# Replacements in an antibody Fv against an Algoriphagus nucleotidyltransferase domain protein

The target is a polymerase beta nucleotidyltransferase domain-containing protein from Algoriphagus.

Target sequence: MESIALNLDELAKLRKILSENGVSKAFLFGSVVTKNFDPDKSDLDILVDLEEKDPLKRGEKLLSIWDEIEFALGRRVDLVNLESLKNPILIEEIHKSKVLCYDREGEKMDV

Starting Fv, numbered sequentially along each chain: VH: QVQLQESGPGLVKPSETLSLTCTVSGYSRSSEDEINWIRQPFGKGLEWMGYISSSGSTNFNPSLKNRVTISRDTSKNQFSLKLSSVTAADTAVYYCARELKDKPIHYWGQGTTVTVSS VL: DIQMTQSPSSLSASVGDRVTITCRASQDISNYLNWYQQKPGKAPKLLIYYANSLRSGVPSRFSGSGSGTDYTFTISSLQPEDIATYFCQQDYSDVLTFGGGTKLEIK

Modelled complex:
Amino acid sequence: MESIALNLDELAKLRKILSENGVSKAFLFGSVVTKNFDPDKSDLDILVDLEEKDPLKRGEKLLSIWDEIEFALGRRVDLVNLESLKNPILIEEIHKSKVLCYDREGEKMDV
Amino acid sequence: QVQLQESGPGLVKPSETLSLTCTVSGYSRSSEDEINWIRQPFGKGLEWMGYISSSGSTNFNPSLKNRVTISRDTSKNQFSLKLSSVTAADTAVYYCARELKDKPIHYWGQGTTVTVSS
Amino acid sequence: DIQMTQSPSSLSASVGDRVTITCRASQDISNYLNWYQQKPGKAPKLLIYYANSLRSGVPSRFSGSGSGTDYTFTISSLQPEDIATYFCQQDYSDVLTFGGGTKLEIK
């Protein structure tokens, strides 16, 4: 894993939280997948795909996941649901840089 | 390590413009992030003043809309608050605070006290 | 504007007491209500979000309940470190508003 700034313990905590909260896939993006990550100042940028389709329940779930990851990792977290993204420039940048970090169906993890 | 830090003059004369800066470290470049300004008169409640997003969109408390300006210095990752025509009622602690999209405000600066006095 | 009416404005209680603070919105805010703790000289700290979700790492003696226009914040057994002012805040609207606050003291 050449460009991921999280260690194995942090990745394991992240994956456990995602698996317990109805996430089907998750990706890391932004500075954490580059050499520009500042562990003291940078947000941890995570893109998630949730199984829950009801907008209210999905919102509640996103808040819970965000809160749990921030607590578990001790880091500021920017948690993004792919379905809520509207800026096409940001969407393109995420797709170019994103690294799969969790897949419920047991697919190989790139991290 | 403090992520948000307010700075500016602690004393402002009546009728002048109050001007504060919020310096944000580790600030996300997401167009969905918001920086809020909130104030608290001594011994009183919190009043939301307004916000600015990373894209430059703003929204202000209607009670202050004619006096408040919030802007971003894109070269320095800094955010400015200006409040015009101040009176003693504007004496307060001023906070900047970060809101990630769809999350509550939970990253606050330490606050800076501004006194409006002759 | 959505007005937030918080009561009581101040409260004095003994260690071990159950403490209840209420917040009423002028319209339905669909559980978009947060509770903050502010200790003297410090910025507010988020304890509860979305009416009843306890932020991770916050002691379980804190809780939130309610819906619609009426919301309640509870400390099940007051501790000395809970001396603070508590605020509700709605984020249903793009114009954020806070309750007037409740100053909590230990007898």
């Amino acid at each position: 894993m050449e460009s991921i700034a999280l260690n194995l313990d942090e990745l394991a905590k992240l994956r456990k939280i995602l698996s317990e909260n109805g996430v089907s896939k998750a990706f890391l993006f932004g500075s954490v997948v580059t050499k520009n990550f500042d562990p003291d100042k940078s947000d941890l940028d995570i893109l998630v795909d949730l199984e829950e389709k009801d907008p209210l329940k999905r919102g509640e779930k996103l808040l819970s996941i965000w809160d749990e990851i921030e607590f578990a990792l001790g880091r500021r977290v920017d948690l993004v649901n792919l379905e809520s993204l509207k800026n096409p420039i940001l969407i393109e940048e995420i797709h170019k840089s994103k690294v799969l970090c969790y897949d419920r169906e047991g697919e190989k993890m790139d991290v | 390590q403090v992520q948000l830090q307010e700075s500016g003059p602690g004393l402002v004369k009546p009728s002048e413009t109050l001007s504060l800066t919020c310096t944000v470290s580790g600030y996300s470049r997401s167009s969905e992030d918001e920086i809020n300004w909130i104030r608290q008169p001594f011994g009183k409640g919190l009043e939301w003043m307004g916000y600015i997003s990373s894209s430059g969109s703003t929204n202000f408390n209607p009670s202050l809309k004619n006096r408040v300006t919030i802007s971003r210095d894109t070269s320095k990752n800094q955010f400015s608050l200006k409040l015009s025509s101040v009176t003693a009622a504007d004496t307060a602690v001023y906070y900047c605070a970060r809101e990630l999209k769809d999350k509550p405000i939970h990253y606050w600066g330490q606050g800076t006290t501004v006194t409006v006095s002759s | 504007d959505i007005q937030m009416t918080q009561s009581p404005s101040s409260l004095s209680a003994s260690v071990g007491d159950r403490v209840t603070i209420t917040c009423r919105a002028s319209q339905d805010i669909s559980n978009y209500l947060n509770w903050y703790q502010q200790k003297p000289g410090k910025a507010p700290k988020l304890l509860i979000y979305y009416a009843n979700s306890l932020r991770s790492g916050v002691p379980s003696r804190f809780s939130g309940s309610g819906s619609g226009t009426d919301y309640t914040f509870t400390i099940s057994s007051l501790q000395p470190e809970d001396i603070a002012t508590y605020f509700c805040q709605q984020d249903y609207s793009d114009v954020l508003t806070f309750g007037g606050g409740t100053k909590l003291e230990i007898k």

All structures and binding outcomes here come from computation rather than experiment.

## VL Arg55 to Tyr

VL Arg55 lies against target Trp66 and forms salt bridges with Asp67 and Glu70. Upon its replacement by Tyr, the complex is predicted to form less readily, and the starting sequence remains the parent. No reliable binding arrangement emerges. A ring could still cover Trp66, but the two carboxylates probably miss their positive partner.

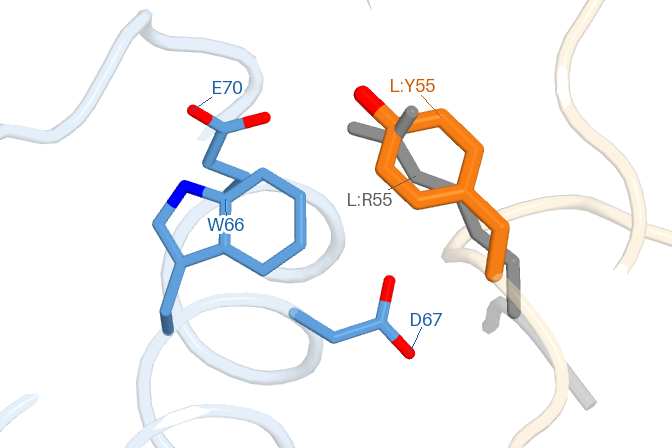
VL Arg55 to Tyr, overlaid on the parent pose by Trp66, Asp67 and Glu70, with the old side chain gray, the new orange and target residues blue. Throughout, dashed lines are the polar contacts of just the one model drawn; only those that persist from model to model count as bonds in the text.

## VH Tyr107 to Arg

VH Tyr107 hydrogen-bonds to target Glu70 and rests on Arg76. With Arg here, predicted affinity falls, and Tyr stays. The model cannot place this variant with confidence. Although Arg might pair with Glu70, it would also bring a positive charge up to Arg76.

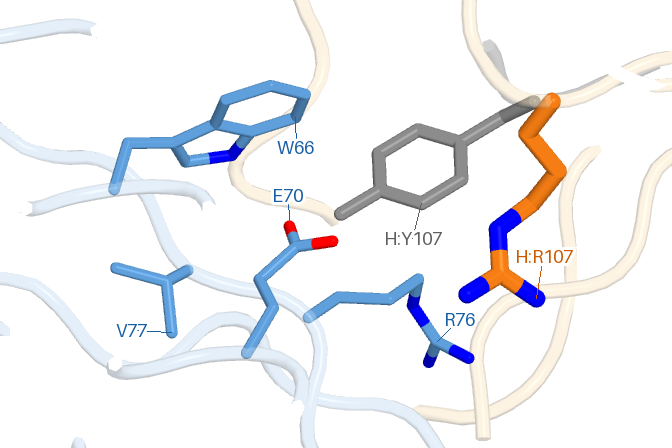
VH Tyr107 to Arg, overlaid on the parent pose near Trp66, Glu70, Arg76 and Val77.

## VL Leu54 to Phe

VL Leu54 only grazes target Asp67. With Phe installed, predicted binding is reduced, so Leu is kept. The docking becomes uncertain, which so marginal a contact does not explain.

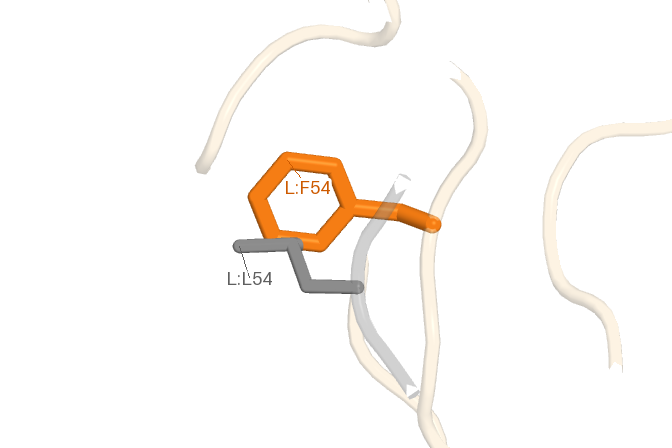
VL Leu54 to Phe, with no target residue near enough to draw.

## VH Gly26 to Trp

VH Gly26, in CDR-H1, skims the target loop at Lys41, Ser42 and Asp43. Upon the change to Trp, the modelled complex forms more readily, and this variant becomes the parent sequence. The indole makes only glancing contact with Lys41, Asp43 and Arg76. It may add some surface where Gly offers none, but the contacts hardly account for the gain.

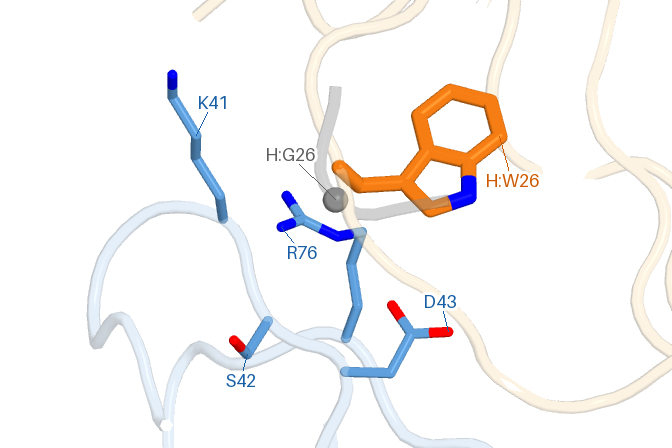
VH Gly26 to Trp beside Lys41, Ser42, Asp43 and Arg76.

## VL Ser56 to His

VL Ser56 hydrogen-bonds to target Asp67 through both backbone and side chain, and touches Phe71. Through replacement with His, predicted affinity rises, and His56 is carried forward. The hydrogen bonds persist while the imidazole lies against Asp67, Glu68 and Phe71. It seems to cover more of the helix without giving up the polar role of Ser.

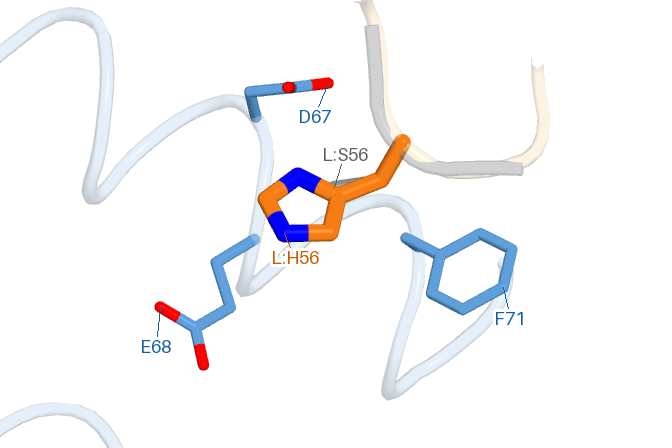
VL Ser56 to His beside Asp67, Glu68 and Phe71.

## VH Tyr27 to Phe, Lys103 to Arg and Tyr107 to Gln

VH Tyr27 contacts target Asp38, Lys41 and Ser42. VH Lys103 crosses Leu63 and Trp66 to hydrogen-bond with the Leu79 backbone, and VH Tyr107 spans Glu70 and Arg76. With Phe, Arg and Gln respectively applied, predicted binding is greatly reduced, and the parent stands. No trustworthy pose is found. Losing the Tyr107 ring or crowding the Lys103 site could matter, but the three effects cannot be separated.

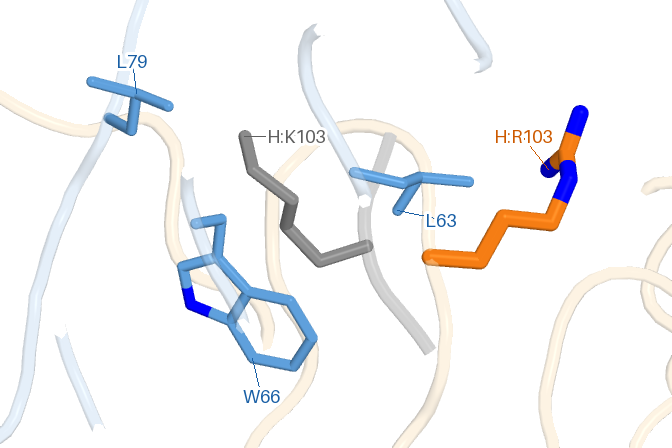
VH Lys103 to Arg, overlaid on the parent pose near Leu63, Trp66 and Leu79.

## VH Pro104 to Ile

VH Pro104, in CDR-H3, sits against target Trp66. Upon replacement by Ile, the complex is predicted to form much less readily, and Pro is retained. The Fv finds no well-defined position. Hydrophobicity alone appears insufficient: proline probably both fits the indole and restrains the loop.

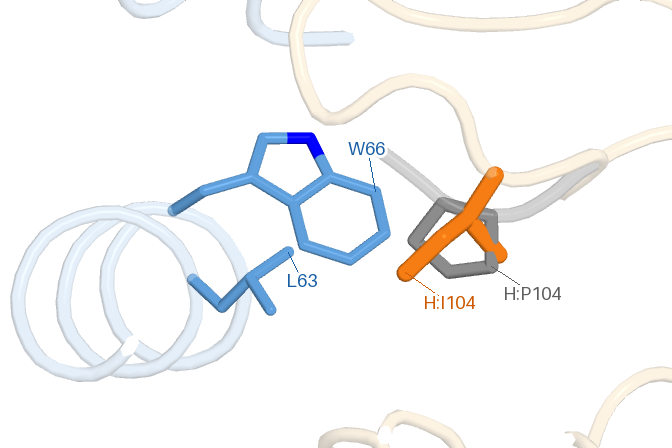
VH Pro104 to Ile, overlaid on the parent pose near Leu63 and Trp66.

## VH Glu32 to Phe

VH Glu32 just brushes target Asn87. With Phe in its place, computed affinity falls, and the variant is dropped. The ring finds no lasting partner, and VL Tyr50 loses a hydrogen bond to target Glu60. That distant loss suggests a shift in how the Fv sits.

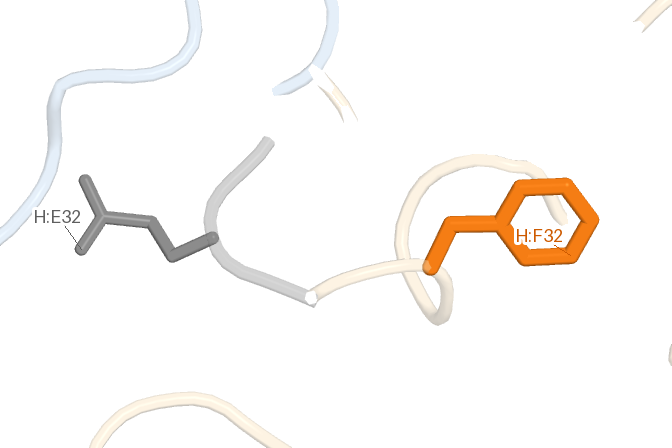
VH Glu32 to Phe, with the parent overlaid on the variant pose and no target residue in drawing range.

## VL Leu54 to Ala

Here VL Leu54, at the fringe of target Asp67, is shortened to Ala. With this applied, predicted binding is reduced, and Leu again stays. The faint Asp67 contact remains, but VH Tyr27 comes off target Ser42. Since larger and smaller residues both fare worse, Leu may support the shape of CDR-L2.

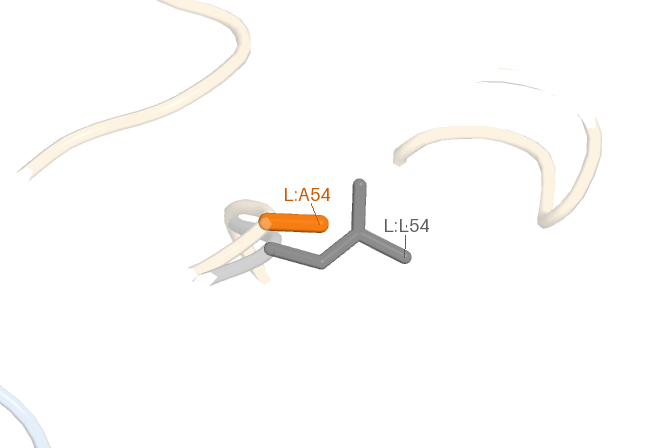
VL Leu54 to Ala, with no target residue close enough to show.

## VH Leu100 to Phe

VH Leu100 rests on target Asp78. Upon replacement by Phe, the modelled complex forms more readily, giving a new parent sequence. The ring reaches Asp43, Arg76 and Val77 as well as Asp78, and likely fills this surface better. Hydrogen bonds also appear from VH Gln3 to target Arg76 and from VH Ser31 to Asp43 and Asp45, although VH Tyr27 leaves Ser42.

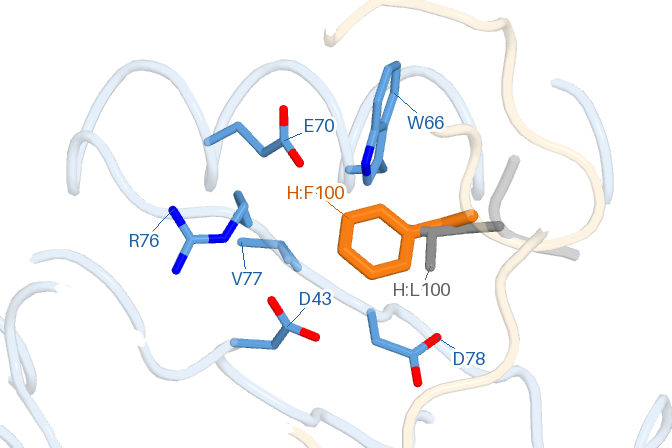
VH Leu100 to Phe among Asp43, Trp66, Glu70, Arg76, Val77 and Asp78.

## VH Arg98 to Gln, VH Lys103 to Ile and VL Arg55 to Leu

VH Arg98 pairs with target Asp43, despite lying near Arg76. VH Lys103 engages Trp66 and the Leu79 backbone, and VL Arg55 engages Trp66, Asp67 and Glu70. Through these three replacements, predicted affinity falls sharply, and none is kept. The pose is unresolved. Removing three positive charges from an acidic interface is a plausible cause, though no single share can be assigned.

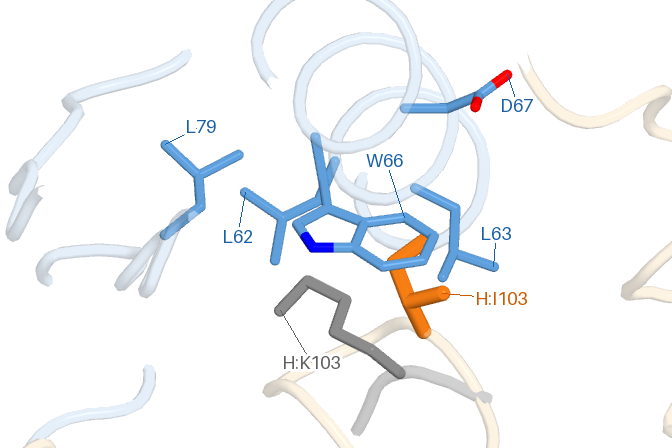
VH Lys103 to Ile, overlaid on the parent pose near Leu62, Leu63, Trp66, Asp67 and Leu79.

## VH Ser30 to Phe

VH Ser30 touches target Phe29. With Phe substituted, predicted binding is greatly reduced, and the parent is unchanged. The new ring makes no persistent contact, and VH Gln3 loses its hydrogen bond to target Arg76. In this sequence, the loop apparently cannot present the ring to the target.

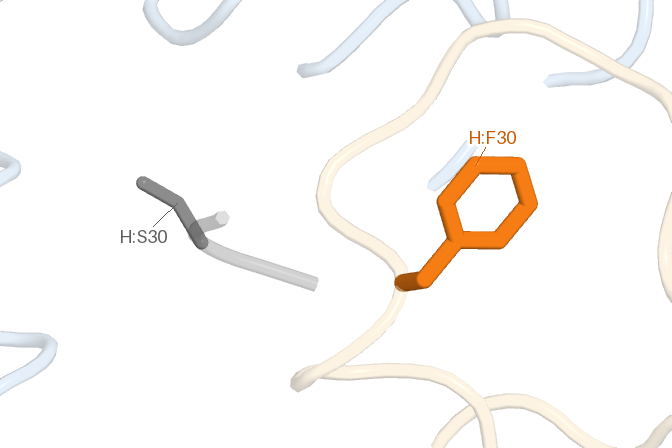
VH Ser30 to Phe, with the parent overlaid on the variant pose and no target residue near enough to draw.

## VH Ser30 to Phe, Glu32 to Thr and Glu99 to Arg

In the current parent, VH Ser30 touches target Phe29, VH Glu32 contacts Leu90 and hydrogen-bonds through its backbone to Asp78, and VH Glu99 has no stable partner. Upon all three replacements, the complex is predicted to form more readily, and the set is adopted.

VH Phe30 now nestles against target Phe29, Gly30, Glu93 and Ile94. VH Thr32 keeps the backbone bond, adds a side-chain bond to Asp78 and packs against Asp78 and Val80. VH Arg99 remains unengaged. VH Ser25 and Trp26 settle onto target Lys41, with Trp26 also reaching target Ser31, while VH Ser31 and VL Tyr50 lose their hydrogen bonds to Asp43, Asp45 and Glu60.

Phe30 alone is unfavorable, so its usefulness seems to depend on one or both companions. Removing two negative charges near an acidic target may let the loop reseat, but neither companion is tested alone.

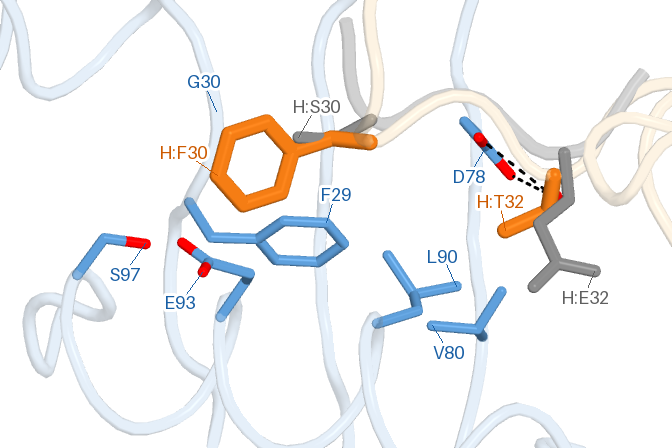
VH Ser30 to Phe and Glu32 to Thr near Phe29, Gly30, Asp78, Val80, Leu90, Glu93 and Ser97.

## VH Lys103 to Leu

VH Lys103 still lies along target Trp66 and bonds to the Leu79 backbone. With Leu here, predicted affinity falls steeply, so Lys stays. No dependable pose results. Leu cannot donate that hydrogen bond, and the earlier mixed variants with Arg or Ile are consistent with a need for the slender chain and terminal amine of Lys.

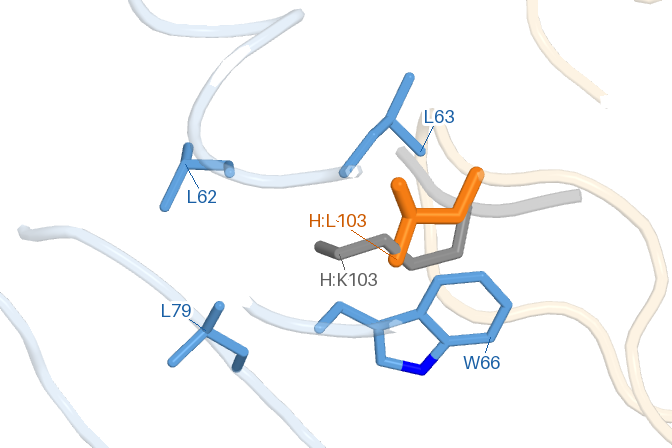
VH Lys103 to Leu, overlaid on the parent pose near Leu62, Leu63, Trp66 and Leu79.

## VL Tyr49 to Arg

The framework residue VL Tyr49 covers target Leu63 and Asp67 and hydrogen-bonds to the latter. With Arg applied, predicted binding is greatly reduced, and Tyr is retained. Arg gains a salt bridge to Asp67 but abandons Leu63. Packing is also lost between VH Ser25, Trp26 and Thr32 and target Lys41, Asp43 and Val80, respectively. The charge pair apparently cannot replace a ring that helps seat the whole Fv.

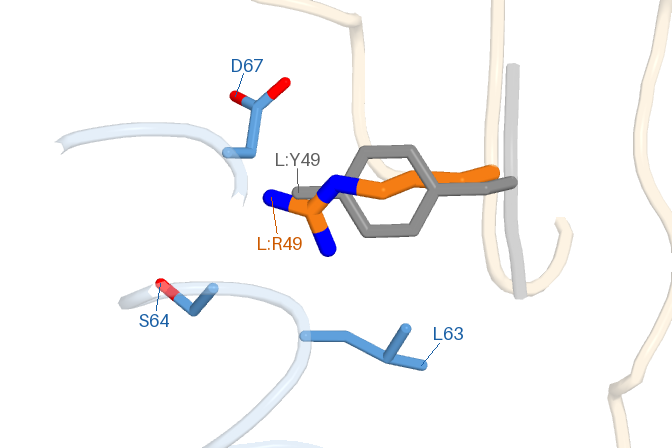
VL Tyr49 to Arg beside Leu63, Ser64 and Asp67.

## The final design and what this target favors

The best design carries VH Trp26, Phe30, Thr32, Arg99 and Phe100, plus VL His56. It is predicted to bind far better than the starting Fv, with a confidently modelled interface.

Final sequence: VH: QVQLQESGPGLVKPSETLSLTCTVSWYSRFSTDEINWIRQPFGKGLEWMGYISSSGSTNFNPSLKNRVTISRDTSKNQFSLKLSSVTAADTAVYYCARRFKDKPIHYWGQGTTVTVSS VL: DIQMTQSPSSLSASVGDRVTITCRASQDISNYLNWYQQKPGKAPKLLIYYANSLRHGVPSRFSGSGSGTDYTFTISSLQPEDIATYFCQQDYSDVLTFGGGTKLEIK

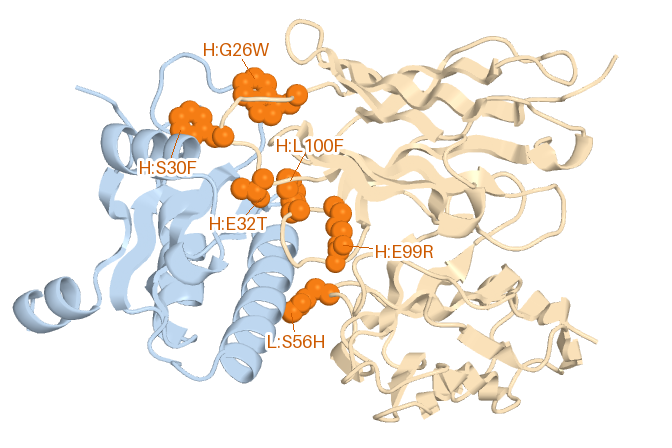
The final complex, with the target pale blue, the Fv pale orange and the replaced side chains as orange spheres.

The predictions favor preserving the contacts around the target's Trp66 helix. VH Lys103, Pro104 and His106 lie on the indole, with Lys103 also reaching the Leu79 backbone. VL Arg55 supplies positive charge to Asp67 and Glu70, while VL Tyr49, VL His56 and VH Tyr107 combine a ring with a hydrogen bond.

Beyond the helix, they favor aromatic bulk at VH 26 by the Lys41 loop and at VH 100 over Arg76 to Asp78. VH Phe30 is favored in the company of Arg99 and of Thr32, whose small hydroxyl side chain meets Asp78. VH Arg29 and Arg98 pair with target Glu93 and Asp43, though neither is tested alone.

They disfavor trading the interface tyrosines for Arg, however acidic the nearby surface, and replacing VH Lys103, VH Pro104 or VL Arg55 with other, uncharged side chains. Resizing VL Leu54 is also disfavored, as is adding Phe alone at VH 30 or 32.